Biochemist: The target is a bacterial dephospho-CoA kinase, with this sequence: MKVIGITGGVGAGKSSVLALLKEMCSCDIIQADLVARNIYQSGNIGFKKVVDIFGEQIVGENGEINRPLLADIIFKNPNKRIVLNSIIHPLVKQEIINQINNHKIAGDVDYCFVEAALLIEDHYDIFMDEIWYIYVSEDERRKRLAASRGYSDEKISDIFKSQLSDAEFRKHADKVIDNGADIEKTRAQLEIMLGI

The starting design is a 92-residue minibinder: MTLAEQLREFLEKNPEYRSERLERLVELLEEVDEEYEDPEEKLEAAKDAIEQVFADDEEFLKQLEFAYEIAADPEDLVESLIFMVKKKKEQQ

How does it sit on the enzyme?

Structural biologist: It uses its third, fourth and fifth helices. The third makes largely polar contacts, including salt bridges to target Arg37, Arg149 and Lys155. The fourth and fifth lie against the target surface running from Arg67 to Arg81, and the backbone at binder Tyr68 and Ala71 hydrogen bonds to target Arg37. All structures and binding changes here are computed, with no laboratory measurement behind them.

Biochemist: Would an E41I+E69D mutant be preferred over the starting design for engaging the target?

Structural biologist: No, neither is predicted to bind better. In the binder's third helix, Glu41 hydrogen bonds to target Ser15, whereas isoleucine finds no steady partner. In the fourth, Glu69 forms a salt bridge with target Arg81, while the shorter aspartate only grazes target Arg37. That suggests neither original contact is essential. The starting design remains the parent, the best so far on which each mutant is built.

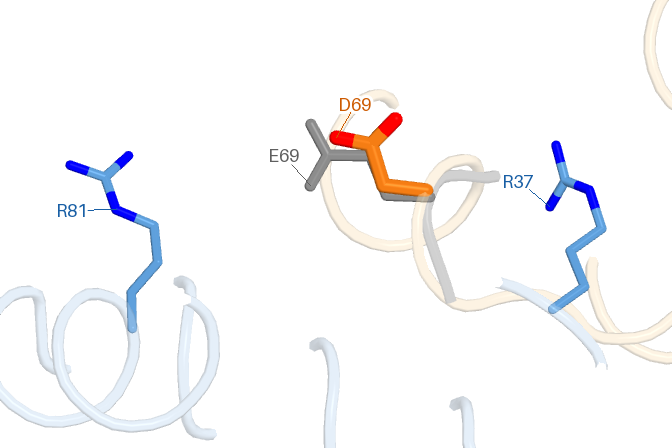
The E69D replacement near target Arg37 and Arg81, with the old side chain in gray, the new one in orange and target residues in blue. In every panel, a dashed line is a polar contact in that particular model; a bond that most other predictions lack is treated as absent in the text.

Biochemist: If Q63F were the only difference from the parent, would binding remain the same?

Structural biologist: No, it is predicted to increase. Gln63, in the binder's fourth helix, hydrogen bonds to target Asp72 and rests on target Phe75. Phenylalanine gives up the hydrogen bond but packs against both residues and also target Ala71. A broad nonpolar ring probably covers this patch better than an amide does. Nearby, binder Ile70 trades target Ile74 for Tyr40, and binder Asp76 gains a salt bridge to target Arg67. This mutant becomes the parent.

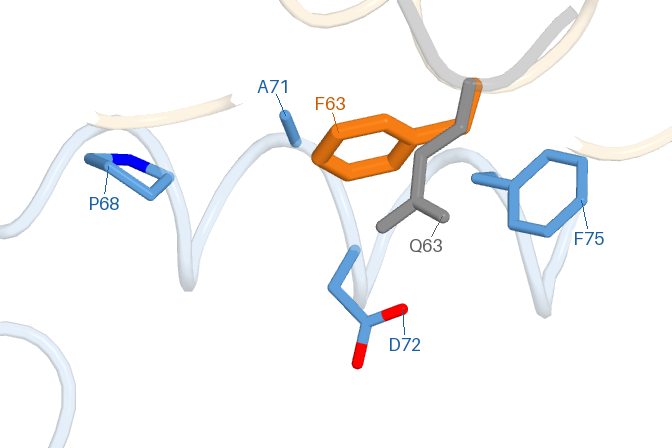
The Q63F replacement with target Pro68, Ala71, Asp72 and Phe75.

Biochemist: Does F63R+F66A improve recognition of the target?

Structural biologist: No, predicted recognition is about the same. Arginine at binder position 63 keeps contact with target Phe75 and forms a salt bridge with Asp72, but leaves Ala71 and approaches the like charge of Lys76. A turn along the helix, binder Phe66 lies on target Ile74, Phe75 and Arg81, while alanine touches just Ala71 and Ile74. Gains and losses may cancel, though the two replacements can't be separated. The parent stays.

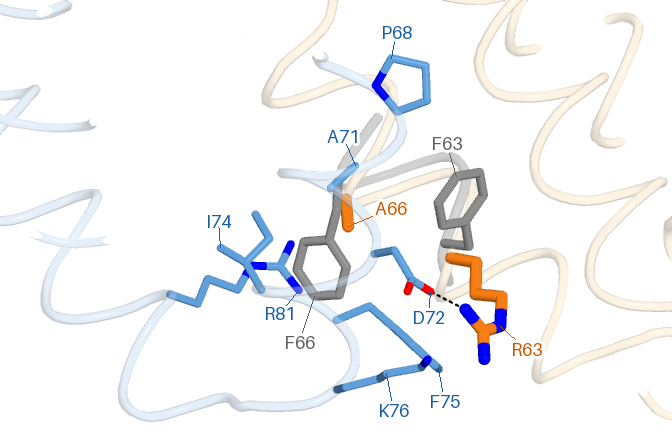
The F63R+F66A replacements with target Pro68, Ala71, Asp72, Ile74, Phe75, Lys76 and Arg81.

Biochemist: Does D38E+L43Y help or hurt?

Structural biologist: It hurts badly in the prediction, so the parent is kept. Binder position 38 is in a loop and has no steady target contact as either acid. At position 43, in the third helix, tyrosine leans on target Arg37 just as leucine does. Further along, though, binder Glu41 loses its hydrogen bond to target Ser15, and binder Glu44 no longer packs against target Arg149. The bulkier ring might displace the helix, but these contacts don't fully explain the drop or say which replacement causes it.

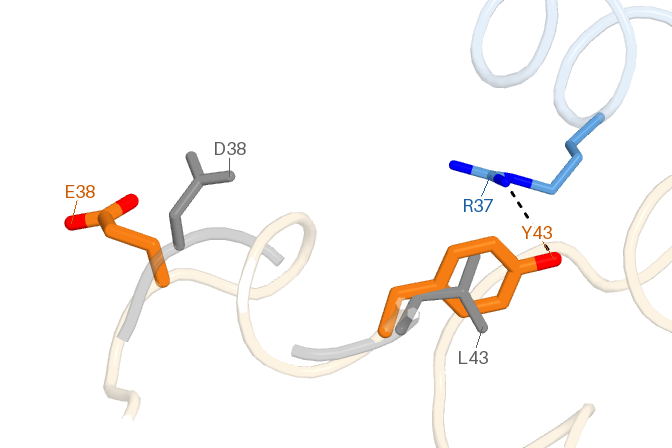
The L43Y and D38E replacements with target Arg37, the old binder superimposed on the new pose.

Biochemist: What would you expect E40M+F66I to do to binding strength, if anything?

Structural biologist: Strengthen it, going by the prediction. Glu40, in the binder's third helix, pairs with target Arg37 but also sits near the negative charge of target Asp33. Methionine removes that likely repulsion and packs on target Leu34 and Arg37. Isoleucine at binder position 66 keeps the ring's partners, target Ile74, Phe75 and Arg81, and adds Ala71. Binder Met84 also comes to touch target Phe75. Closer nonpolar packing is a plausible reason, though neither replacement can take the credit alone. Both are carried into the new parent.

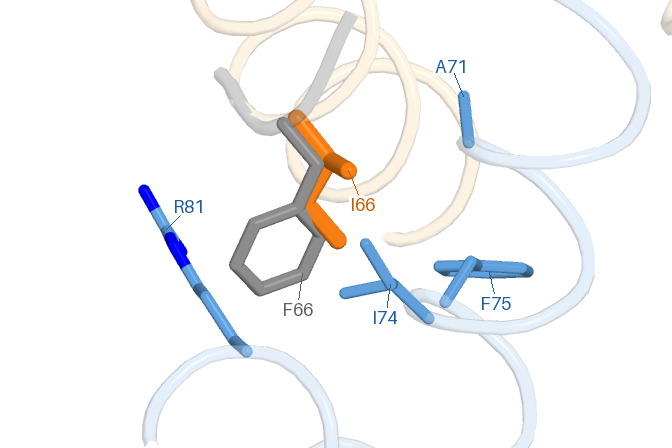
The F66I replacement with target Ala71, Ile74, Phe75 and Arg81.

Biochemist: Would A71R be preferred over that parent?

Structural biologist: No, the parent is predicted to bind far better and stays. Binder Ala71 lies in the loop after the fourth helix, where its backbone hydrogen bonds to target Arg37. Arginine loses that bond and only brushes target Asp33, Arg37 and Arg67. Binder Ala72 picks up a backbone bond to Arg37, but binder Tyr68 loses its own, Leu43 comes off that arginine, and Glu44 loses its salt bridge to target Arg149. A long positive side chain near two target arginines probably unsettles the whole arrangement.

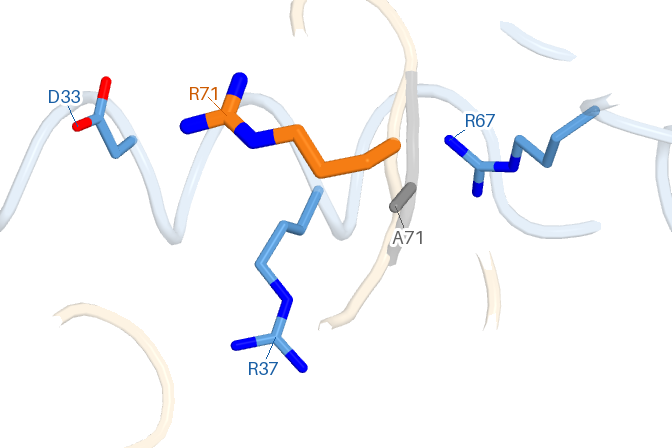
The A71R replacement with target Asp33, Arg37 and Arg67.

Biochemist: With E69M as the only change, would binding remain the same?

Structural biologist: Yes, predicted binding is essentially level. Methionine swaps binder Glu69's salt bridge with target Arg81 for packing against the same residue. Binder Ile66 slips off Arg81, and binder Asp48 loses its salt bridge to target Arg149. The charge at position 69 seems dispensable, and the parent is unchanged.

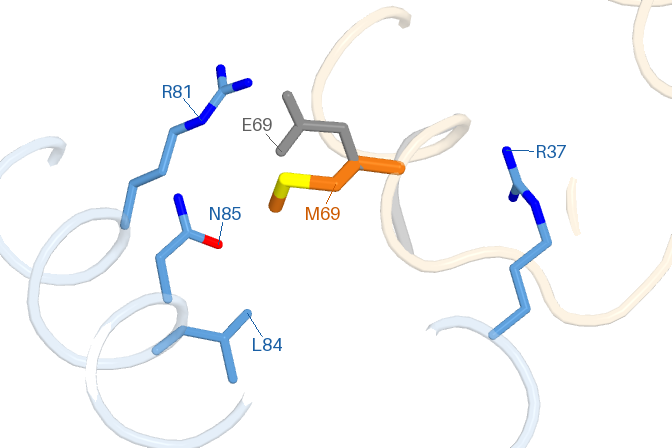
The E69M replacement with target Arg37, Arg81, Leu84 and Asn85.

Biochemist: Does E44I+E69N improve recognition?

Structural biologist: No, computed recognition hardly moves, so neither replacement is kept. Glu44, in the binder's third helix, both packs against target Arg149 and pairs with its charge, and isoleucine retains only the packing. Asparagine at binder position 69 gives up the salt bridge and makes glancing contact with target Arg37 and Arg81. Exposed ion pairs often add little because water competes for the charges, which may be the case here.

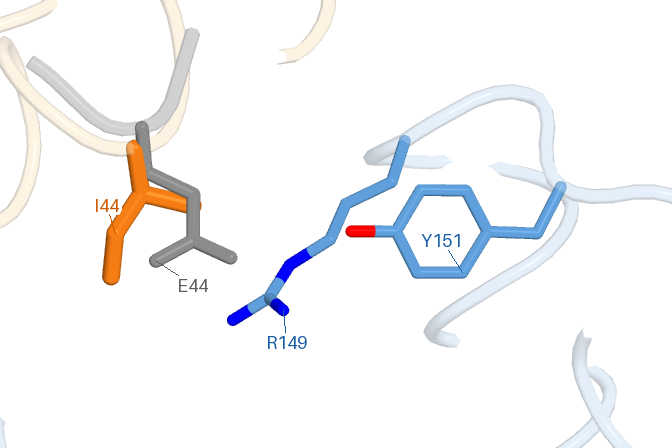
The E44I replacement with target Arg149 and Tyr151.

Biochemist: Does A72G help or hurt?

Structural biologist: Neither, by the prediction. Ala72, in the binder's loop, rests on target Arg67, while glycine merely skims Arg37 and Arg67. The methyl group apparently contributes little, and the parent keeps its alanine.

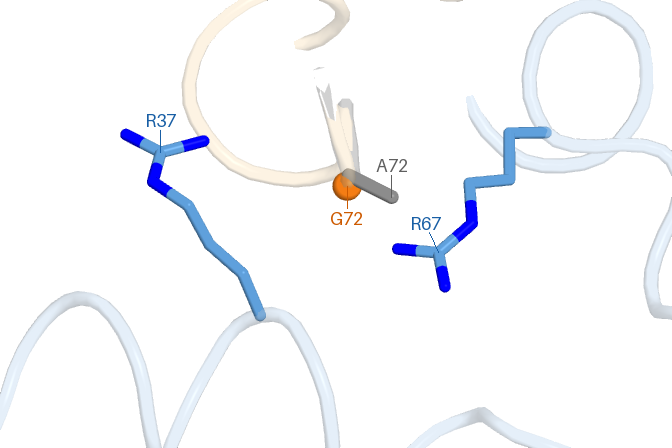
The A72G replacement with target Arg37 and Arg67.

Biochemist: What would you expect from E69D on its own?

Structural biologist: Probably no change in binding. In this background, aspartate at binder position 69 is modelled as keeping the salt bridge to target Arg81, although binder Asp48 loses its bridge to target Arg149. Either length of acid seems acceptable, and the parent stands.

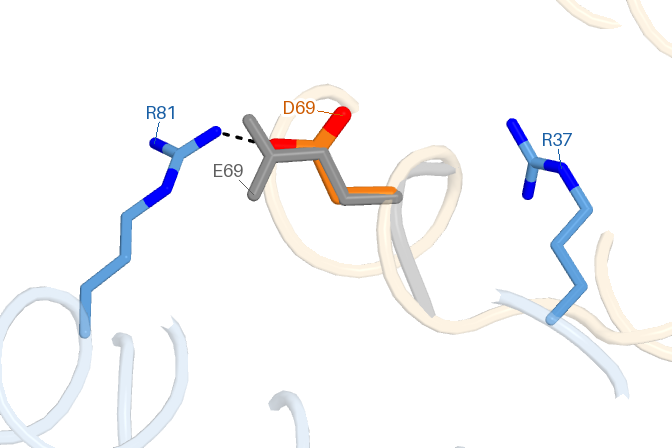
The E69D replacement with target Arg37 and Arg81.

Biochemist: Would I70Y+F83Y be preferred over the parent?

Structural biologist: No, they are predicted to bind about equally. Ile70, in the binder's fourth helix, packs on target Arg67, Leu70, Ala71 and Leu84. Tyrosine keeps the backbone hydrogen bond to Arg67, packs on target Tyr40, Leu70, Ile74 and Leu84, and hydrogen bonds to Asn85. In the fifth helix, tyrosine in place of binder Phe83 stays on target Pro68 and Asp72, adding a hydrogen bond to Asp72 but leaving Leu69. Binder Asp76 also loses its salt bridge to target Arg67. The new bonds may only offset what is lost, and the parent is retained.

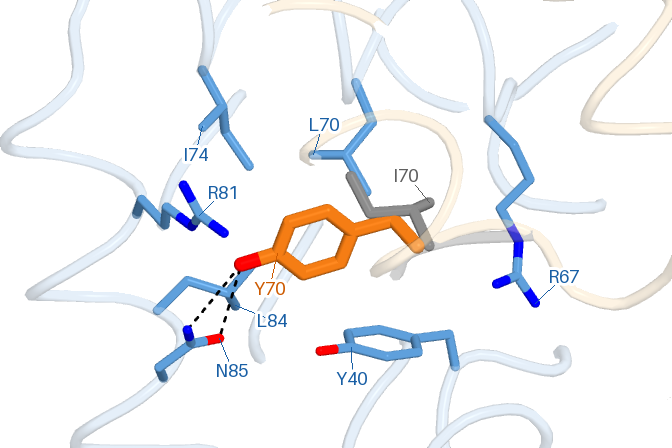
The I70Y replacement with target Tyr40, Arg67, Leu70, Ile74, Arg81, Leu84 and Asn85.

Biochemist: If F63V were the only difference, would binding remain the same?

Structural biologist: No, it is predicted to fall sharply. Binder Phe63 spans target Ala71, Asp72 and Phe75, but valine reaches only Phe75, and binder Met84 loses its contact with that ring. Being nonpolar is evidently not enough, and the position seems to need reach. The parent keeps Phe63.

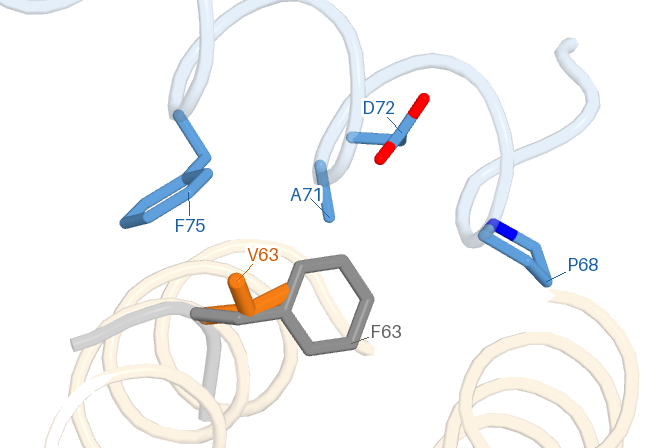
The F63V replacement with target Pro68, Ala71, Asp72 and Phe75.

Biochemist: Does M40E+F63A improve recognition?

Structural biologist: No, predicted recognition worsens, and both replacements are dropped. Glutamate at binder position 40 regains the salt bridge with target Arg37, but leaves Leu34 and again sits near Asp33. Alanine at 63 touches only target Phe75, which binder Met84 no longer contacts. That fits the need for reach at 63, although position 40 may contribute too. The contacts don't explain why the loss is smaller than with valine alone.

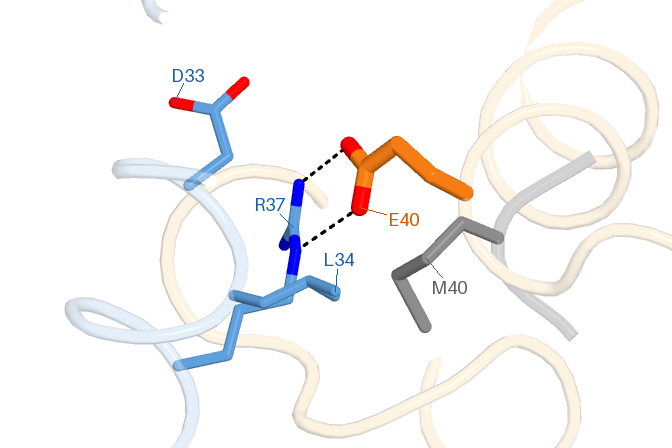
The M40E replacement with target Asp33, Leu34 and Arg37.

Biochemist: Does E69K+K87Y help or hurt?

Structural biologist: It is predicted to hurt, so the parent stays. Lysine at binder position 69 cannot pair with target Arg81 and scarcely touches Arg37. Lys87, in the binder's fifth helix, forms a salt bridge with target Asp72, despite lying near target Lys76. Tyrosine abandons Asp72 and packs on Lys76. Since position 69 tolerates losing its salt bridge, the likelier causes are the new positive charge near target arginines, the lost pairing with Asp72, or both.

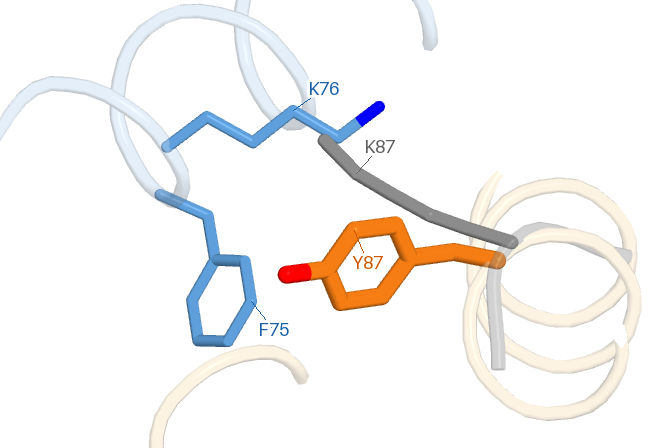
The K87Y replacement with target Phe75 and Lys76, the old binder superimposed on the new pose.

Biochemist: What would you expect Y68F to do to binding strength?

Structural biologist: Probably nothing, as the prediction is about level. Tyr68, in the binder's fourth helix, hydrogen bonds to target Arg37 through its backbone, and phenylalanine does the same. The hydroxyl appears unnecessary, and the parent remains.

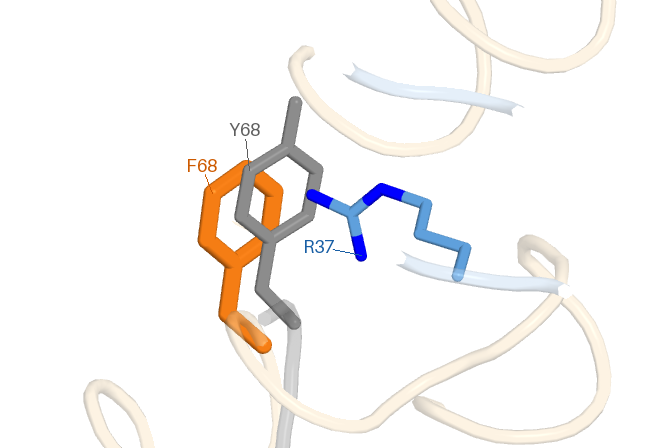
The Y68F replacement with target Arg37.

Biochemist: Which design comes out best overall?

Structural biologist: The one carrying E40M+Q63F+F66I, which has a confidently modelled interface and is predicted to bind far better than the start: MTLAEQLREFLEKNPEYRSERLERLVELLEEVDEEYEDPMEKLEAAKDAIEQVFADDEEFLKFLEIAYEIAADPEDLVESLIFMVKKKKEQQ

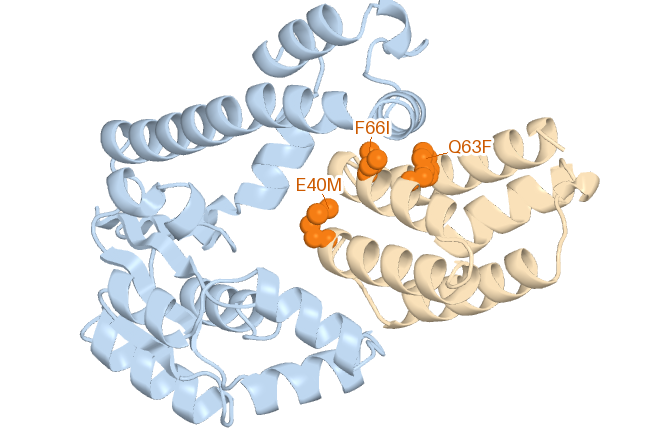
The whole final complex, with the target in pale blue, the binder in pale orange and the side chains that differ from the start as orange spheres.

Biochemist: So what does this target want from a binder?

Structural biologist: Above all, the predictions favor covering the patch around target Ala71, Ile74 and Phe75. Binder position 63 does best with a side chain that reaches across to target Asp72, with phenylalanine the clearest case, while valine and alanine seem too short. Isoleucine at 66 and methionine at 40, the latter against target Leu34 and Arg37, are favored as a pair. Binder positions 70 and 83 complete the packing, and together they tolerate tyrosine.

The predictions also favor preserving the backbone bonds from binder positions 68 and 71 to target Arg37, with alanine rather than arginine at 71. Binder Leu43 and Lys87 are safest left alone, though that evidence comes from paired replacements. The salt bridges from binder positions 44 and 69 look optional, but new positive charges facing the target's arginines are best avoided.